# Side-chain changes in a nanobody directed at a CdiI immunity protein

The target was a CdiI immunity protein domain-containing protein from Corallococcus, possibly represented here by a single domain. The site was a mostly helical surface on which aliphatic and aromatic side chains lay beside acidic ones. All structures and outcomes were computed, so statements about binding are predictions that no experiment has tested.

Target sequence: MSGLPPDDVLADYLAQELRPDANRAQGMLNVLASLRQGRRERWDVTGETWSLELNRARASIHSEVAIPGRSQDLPLEEFEDAIRSWLEFMELSRAH

Starting nanobody sequence: EVQLVESGGGLVQAGGSLRLSCVASGIISYLHVSAWYRQPPGNERDWVATILASIAEYADSVKGRFTVSRDNAKNTLYLQMNSLEPEDTATYYCWDRYRDIWGQGTLVTVSS

Predicted complex (target, then binder):
């Protein structure tokens, strides 16, 4: 059944934080590039709905509103793949 | 290397339902975009639905009637088609964006 996940924190983060604005996804790719190039060691943000902790190896996504707290930890490269896939998803949806 | 095979098509009366399956011969990441397209007889291939993880978008003509989903354990993408209309008659294809591969298609014929 579509839309009834296994607990898919990444999907909810993409849809809630990045859905309306390709600029947010592009900004995240710039942050990821700075981590990969060594211009920063980590990047953390705590929002009202979501917190994100990035380092050169891993991304950790935390829901600030779920009980119990929902989180997902994945390799940084997979997080980057997901951000790029999200841009592709939005482009395909907009073209149609 | 990886191949996609659609199945579940057939002849159905208007108002009926069908569920299409697209089975991949290898692992397709749910972090990659997948889609369903359809090609009505004598026409161009039209977009039906796109899915990324548990997030889906649909063509206006099928919203509320069609549902895309996936079963990652089975490497299978589904298209549940309800309230079928003769205009839904087409060959349905699944597509994996990452590898840019298509299945061979499965024919759906909706009779009035």
């Amino acid at each position: 059944m579509s839309g009834l996940p296994p607990d898919d924190v990444l999907a909810d983060y993409l849809a809630q934080e990045l859905r309306p604005d390709a600029n947010r996804a592009q900004g995240m790719l710039n942050v990821l590039a700075s981590l990969r190039q060594g211009r920063r060691e980590r990047w953390d943000v705590t929002g009202e709905t979501w917190s994100l902790e990035l380092n050169r190896a891993r991304a950790s996504i935390h829901s600030e509103v779920a009980i119990p707290g929902r989180s997902q930890d994945l390799p940084l490269e997979e997080f980057e793949d997901a951000i790029r896939s999200w841009l592709e998803f939005m482009e395909l949806s907009r073209a149609h | 290397e990886v191949q996609l095979v659609e199945s579940g098509g057939g002849l159905v009366q208007a108002g009926g339902s069908l569920r299409l399956s697209c089975v991949a011969s290898g692992i397709i990441s749910y972090l990659h975009v997948s889609a369903w397209y359809r090609q009505p007889p004598g026409n161009e291939r039209d977009w039906v639905a796109t899915i990324l993880a548990s997030i889906a978008e649909y063509a206006d003509s099928v919203k509320g009637r069609f549902t895309v989903s996936r079963d990652n354990a089975k490497n299978t993408l589904y298209l549940q088609m309800n309230s079928l209309e003769p205009e839904d008659t087409a060959t349905y294809y699944c597509w994996d964006r990452y590898r840019d591969i298509w299945g061979q298609g499965t024919l759906v014929t909706v009779s009035s």

Residues are numbered sequentially along each chain, without an antibody numbering scheme, and belong to the nanobody unless assigned to the target. Each candidate was made from, and compared with, the best design up to that point, called the baseline.

## Leu31Gln

Leu31Gln in CDR1 lowered predicted affinity. Leucine had rested against target Leu10 and Glu78, with a backbone hydrogen bond to target Ser85. Glutamine kept all but the Glu78 contact, and its polar amide may have suited this partly nonpolar spot less well. Leu31 was retained.

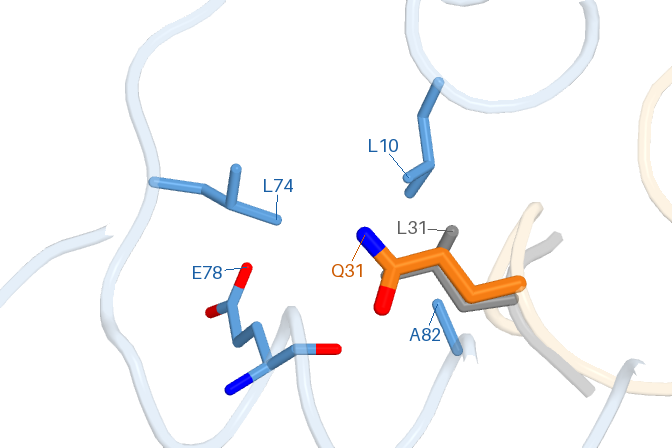
Leu31Gln near target Leu10, Leu74, Glu78 and Ala82, with the old side chain gray, the new one orange and target residues blue. In every panel, a dashed line is a polar contact in that particular model; the discussion ignores those that don't recur across predictions.

## Ile55Tyr

With Ile55Tyr in CDR2, the modelled interaction became much weaker. Isoleucine had covered a hydrophobic patch formed by target Ala11, Ala15, Trp86 and Phe89. The tyrosine variant could not be placed reliably, perhaps because the large ring fitted this patch poorly, and it was dropped.

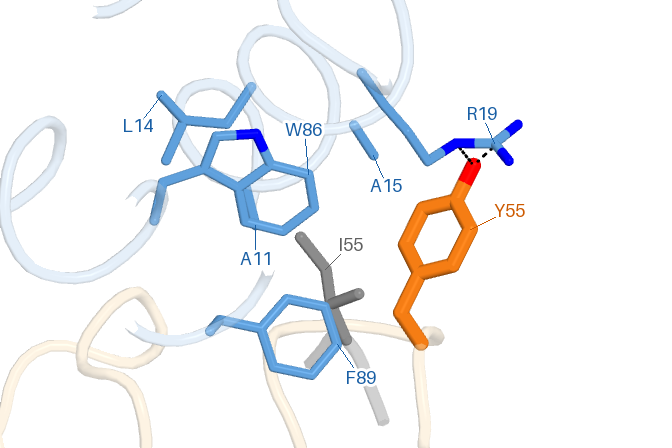
Ile55Tyr beside target Ala11, Ala15, Trp86 and Phe89.

## Ser29Asn/Ala56Thr

The calculation strongly disfavored Ser29Asn/Ala56Thr. Ser29 in CDR1 had made no consistent contact, and Ala56 in CDR2 had only grazed target Phe89. Such marginal contacts did not explain why the variant lacked a dependable binding mode. Neither change was kept.

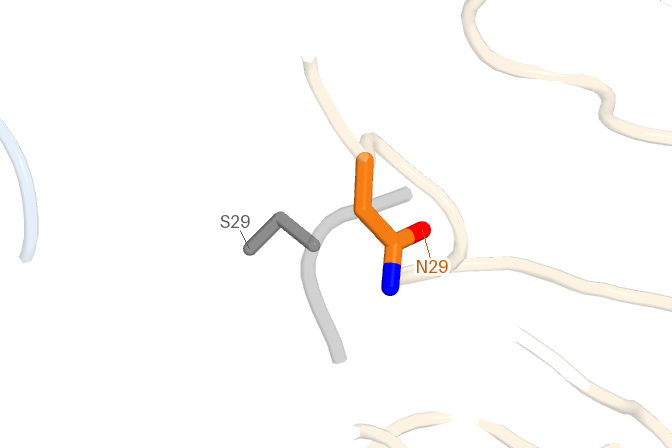
Ser29Asn overlaid on the baseline pose, with no target residue near enough to draw.

## His32Tyr/Ile55Leu

Predicted affinity fell sharply with His32Tyr/Ile55Leu. His32 in CDR1 had brushed target Ser85, while Ile55 had occupied the hydrophobic patch. The variant's placement was uncertain. Either the larger ring or leucine's different branching could have been responsible, and both were discarded.

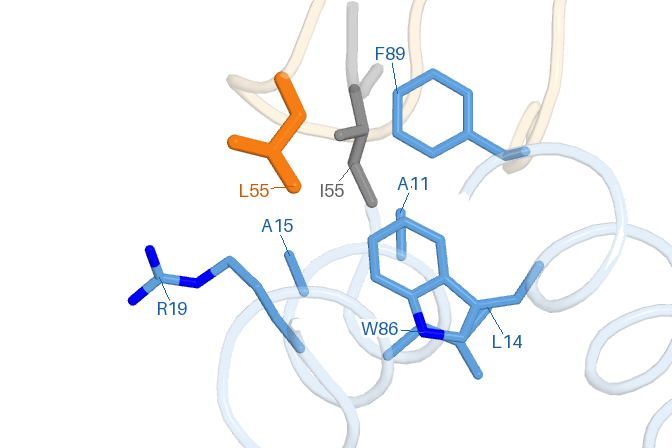
Ile55Leu near target Ala11, Ala15, Trp86 and Phe89.

## Tyr30Leu

Tyr30Leu in CDR1 gave far lower predicted affinity. Tyrosine had made only glancing contact with target Asp8 and Gln72, and the leucine variant found no reliable orientation. A purely nonpolar side chain may have been ill suited to these polar neighbors. Tyr30 stayed.

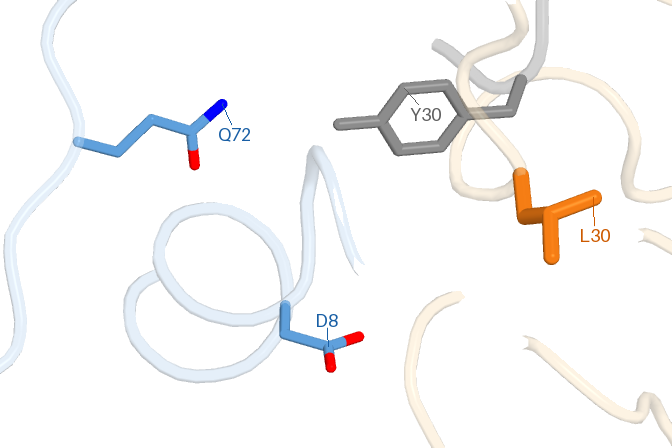
Tyr30Leu near target Asp8 and Gln72.

## Leu31Ile/Leu52Asp

Leu31Ile/Leu52Asp greatly weakened the modelled interaction. Leu31 had met target Leu10 and Glu78, and Leu52 in CDR2 had lain against target Ser85, Trp86 and Phe89. No trustworthy complex emerged. Burying a carboxylate against aromatic rings is usually costly, but the isoleucine may also have contributed. The pair was rejected.

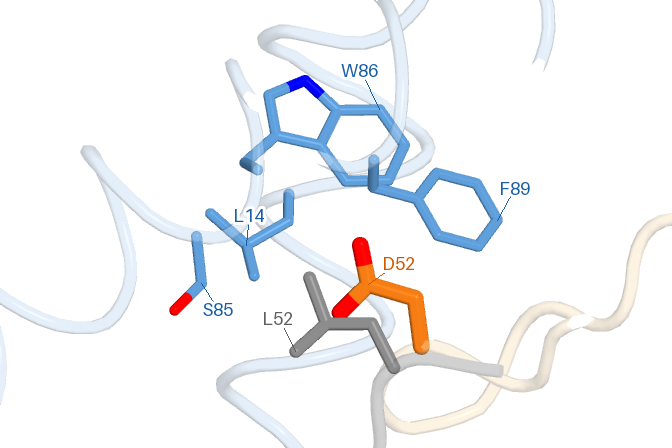
Leu52Asp overlaid on the baseline pose, near target Leu14, Ser85, Trp86 and Phe89.

## Thr50Ser

Thr50Ser in CDR2 was heavily disfavored by the calculation. Threonine had leaned on target Phe89, whereas the serine variant could not be positioned with confidence. Serine lacks only a methyl group, which suggested that this small piece of packing, or threonine's support of the local backbone, mattered. The baseline was unchanged.

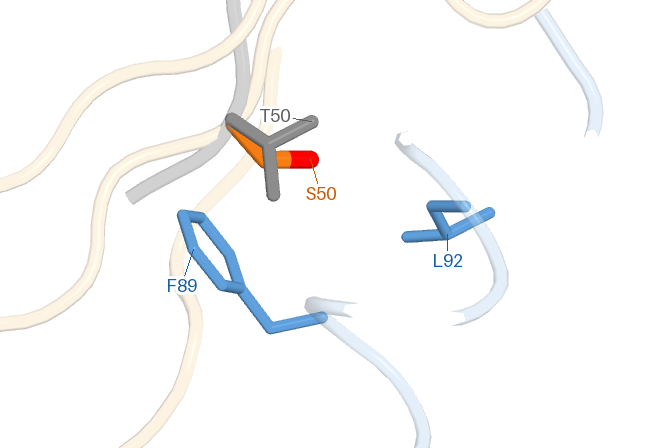
Thr50Ser beside target Phe89 and Leu92.

## Ala53Leu

Predicted affinity rose sharply with Ala53Leu in CDR2. Alanine had scarcely reached target Asp8 and Ala11, but leucine settled against target Leu10 and Ala11. Leu31 gave up its own contact with target Leu10. The longer side chain probably buried nonpolar helix surface that alanine had left open. This candidate became the baseline.

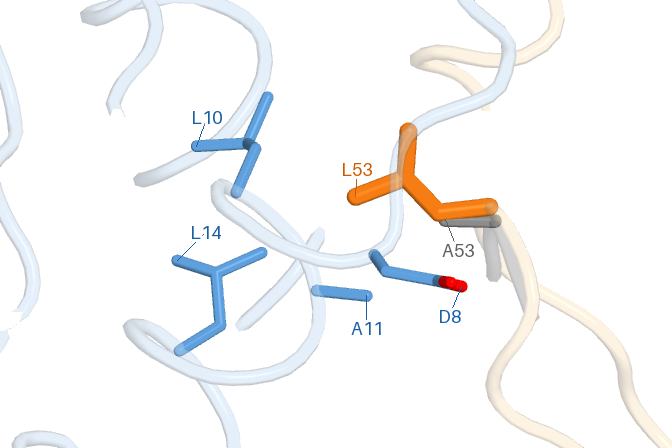
Ala53Leu among target Asp8, Leu10, Ala11 and Leu14.

## Leu31Phe/Ser54Asp

Leu31Phe/Ser54Asp made the modelled interaction much weaker. Phe31 preserved leucine's contacts with target Glu78 and Ser85 and added target Leu10 and Leu74, while His32 gained packing and a hydrogen bond with target Asp81. In CDR2, Asp54 lost serine's faint contact with target Asp8 and Ala11.

The added contacts did not account for the outcome. Repulsion between Asp54 and target Asp8 was one possibility, but the changes were not tested separately. Neither was adopted.

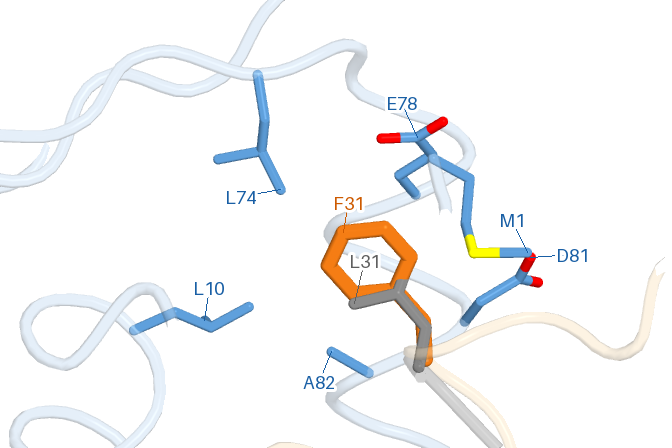
Leu31Phe near target Leu10, Leu74, Glu78 and Asp81.

## Thr50Arg

Predicted affinity was lower with Thr50Arg. Arginine maintained threonine's contact with target Phe89, extended to target Leu92 and Ser93, and hydrogen-bonded to the latter. These gains may not have repaid the cost of confining a long, charged side chain on a largely nonpolar surface. Thr50 remained.

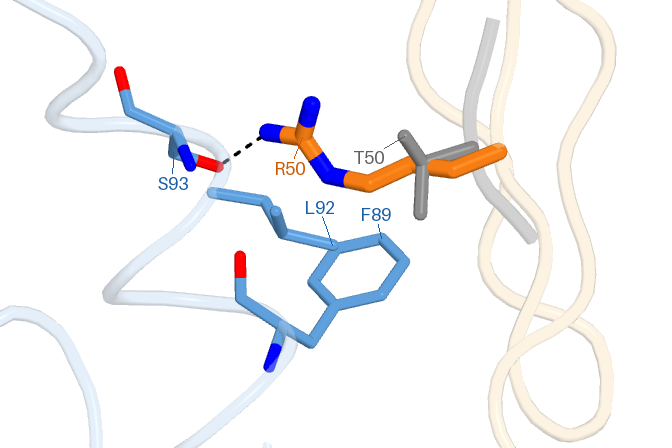
Thr50Arg alongside target Phe89, Leu92 and Ser93.

## Ile55Tyr with Leu53 present

On the Leu53 baseline, Ile55Tyr reduced predicted affinity substantially. Tyrosine retained isoleucine's contacts with target Ala11, Trp86 and Phe89, reached target Ala15 and hydrogen-bonded to target Asp12. Glu57 in CDR2 also met target Ser93. The contacts alone did not explain the decline, although the result in both backgrounds suggested a preference for the more compact isoleucine, which was kept.

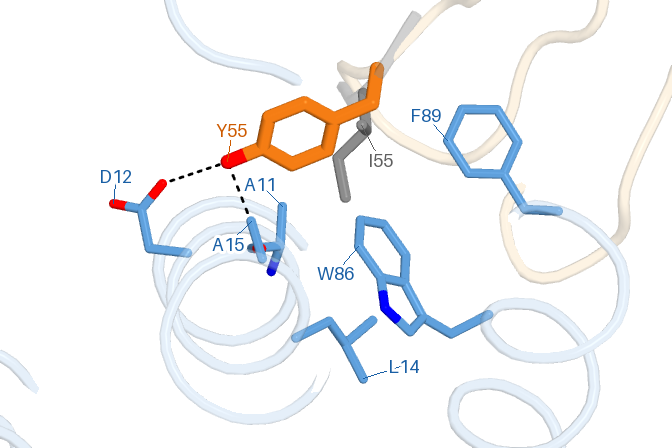
Ile55Tyr among target Ala11, Asp12, Ala15, Trp86 and Phe89.

## Leu53Ser

The modelled interaction weakened markedly with Leu53Ser. Leucine had covered target Leu10 and Ala11, and the serine variant had no well-defined placement. Even alanine had supported a defined complex, so the polar hydroxyl may have added a penalty to the lost packing. Leu53 was retained.

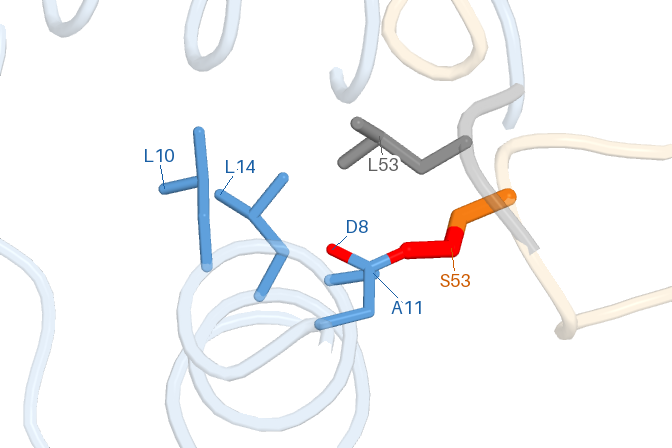
Leu53Ser near target Asp8, Leu10, Ala11 and Leu14.

## Leu52Glu

Leu52Glu was strongly disfavored by the calculation. Leucine's packing against target Ser85, Trp86 and Phe89 gave way to an unreliable model. Made alone, this change supported the earlier suspicion that an acidic side chain did not suit this aromatic surface. It was not carried forward.

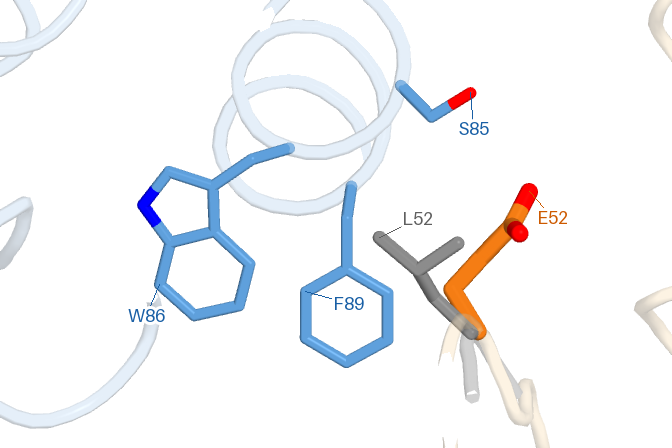
Leu52Glu overlaid on the baseline pose, beside target Ser85, Trp86 and Phe89.

## Leu53Phe/Glu57Met

Leu53Phe/Glu57Met brought a steep fall in predicted affinity. Leu53 had contacted target Leu10 and Ala11, and Glu57 had lain on target Phe89. Both replacements were hydrophobic, yet the variant's orientation was uncertain. The rigid ring may have been too bulky, though the loss of glutamate could also have mattered. Both were set aside.

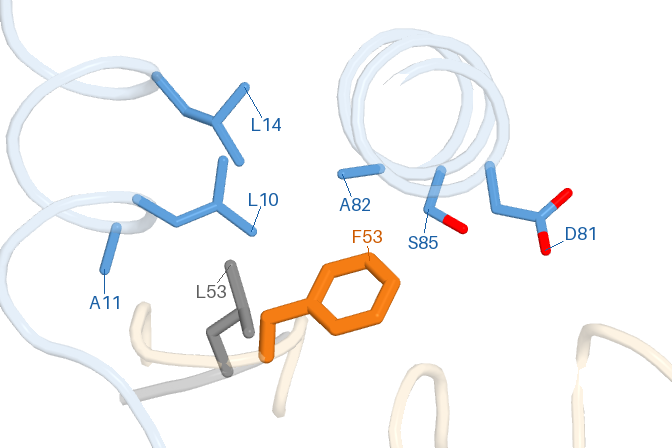
Leu53Phe overlaid on the baseline pose, near target Leu10, Ala11, Leu14 and Ala82.

## Val33Pro

Predicted affinity was much lower with Val33Pro in CDR1. Valine had contacted target Ser85 and Phe89, whereas proline met only target Leu92. Glu57 gained contact with target Ser93, and Arg97 in CDR3 formed a salt bridge with target Glu88. These apparently did not offset the lost central packing or proline's restriction of the backbone. Val33 stayed.

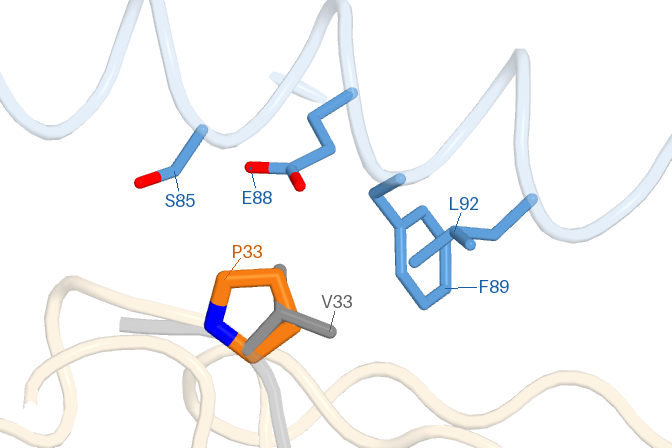
Val33Pro near target Ser85, Glu88, Phe89 and Leu92.

## Leu53Val/Ile55Pro

The modelled interaction became far weaker with Leu53Val/Ile55Pro. The original pair had spanned target Leu10, Ala11, Trp86 and Phe89, and the variant could not be placed dependably. Valine has less reach and proline could have distorted CDR2, but their effects were inseparable here. The baseline stood.

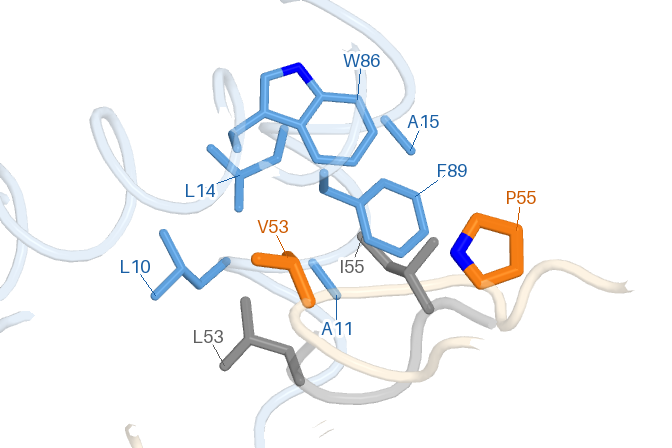
Leu53Val/Ile55Pro overlaid on the baseline pose, near target Leu10, Ala11, Trp86 and Phe89.

## Ile27Pro/Tyr30Arg

Ile27Pro/Tyr30Arg in CDR1 raised predicted affinity. Neither isoleucine nor proline at position 27 made steady contact. Tyr30 had only skimmed target Asp7 and Gln72, whereas Arg30 lay against target Asp7 and formed salt bridges with it and target Glu78. Leu31 also gained contact with target Asp81, and Leu53 with target Asp7.

Charge complementarity was a plausible explanation, but proline might have helped by stiffening the loop, so neither change could be credited alone. Both entered the baseline.

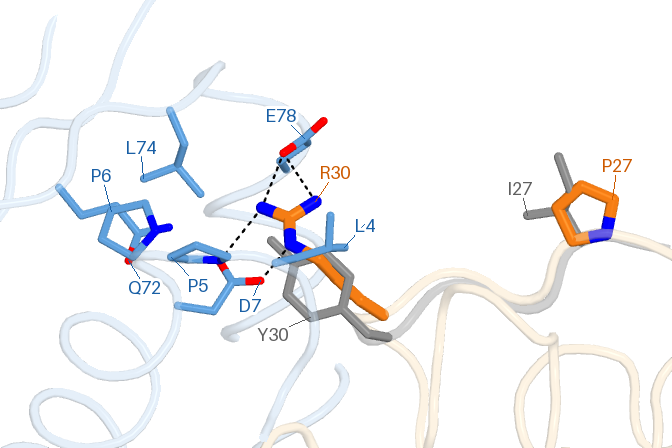
Ile27Pro/Tyr30Arg near target Asp7, Gln72, Leu74 and Glu78.

## Tyr98Arg

The modelled interaction grew stronger with Tyr98Arg in CDR3. Tyrosine had made no persistent contact. Arginine formed salt bridges with target Asp81 and Glu88 and a hydrogen bond with target Ser85. Its long, positively charged side chain appeared well matched to these residues on one face of the helix, and the change was kept.

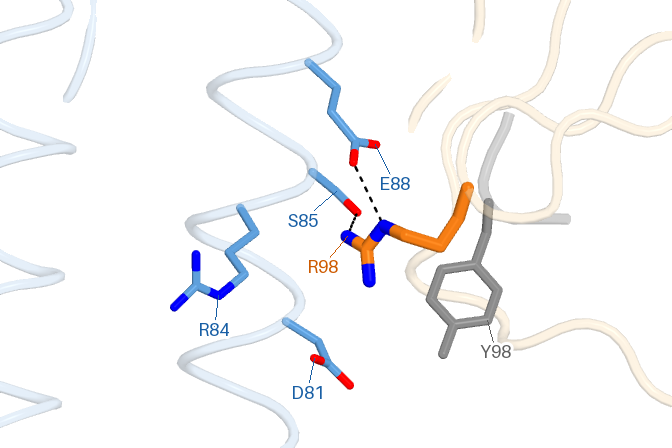
Tyr98Arg beside target Asp81, Arg84, Ser85 and Glu88.

## The resulting design

The best design carried Ile27Pro/Tyr30Arg/Ala53Leu/Tyr98Arg. Its predicted affinity was far higher than that of the starting nanobody, and its interface was modelled with confidence.

Final nanobody sequence: EVQLVESGGGLVQAGGSLRLSCVASGPISRLHVSAWYRQPPGNERDWVATILLSIAEYADSVKGRFTVSRDNAKNTLYLQMNSLEPEDTATYYCWDRRRDIWGQGTLVTVSS

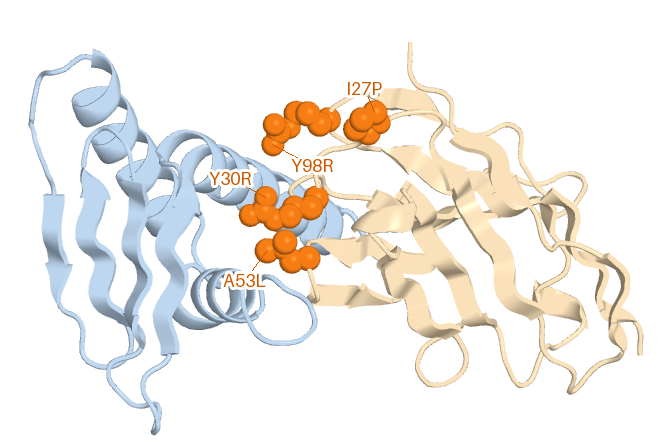
The final complex, with the target pale blue, the nanobody pale orange and side chains that differ from the start as orange spheres.

## What the predictions favored at this site

The predictions favored a closely fitted, largely nonpolar center. Val33, Thr50, Leu52 and Ile55 gathered around target Phe89, with Leu52 and Ile55 also covering target Trp86. Leucine at position 53 extended the packing to target Leu10 and Ala11. Leu31 lay against target Glu78 and Asp81 and hydrogen-bonded through its backbone to target Ser85.

Around this center, the calculation favored positive charge facing acidic residues: Arg98 at target Asp81 and Glu88 and, tested only together with Pro27, Arg30 at target Asp7 and Glu78. Glu57 touched target Phe89 and hydrogen-bonded to target Ser93. Framework Trp47 and the CDR3 residues Trp95 and Arg97 met target His96, Leu92 and Glu88, respectively, but were never varied.

The predictions argued against acidic side chains at position 52, serine at 50 or 53, arginine at 50, tyrosine at 55, proline at 33, glutamine at 31 and leucine at 30. Several disfavored candidates had gained contacts, so matching size and chemistry to the local surface appeared to matter more than touching more of the target.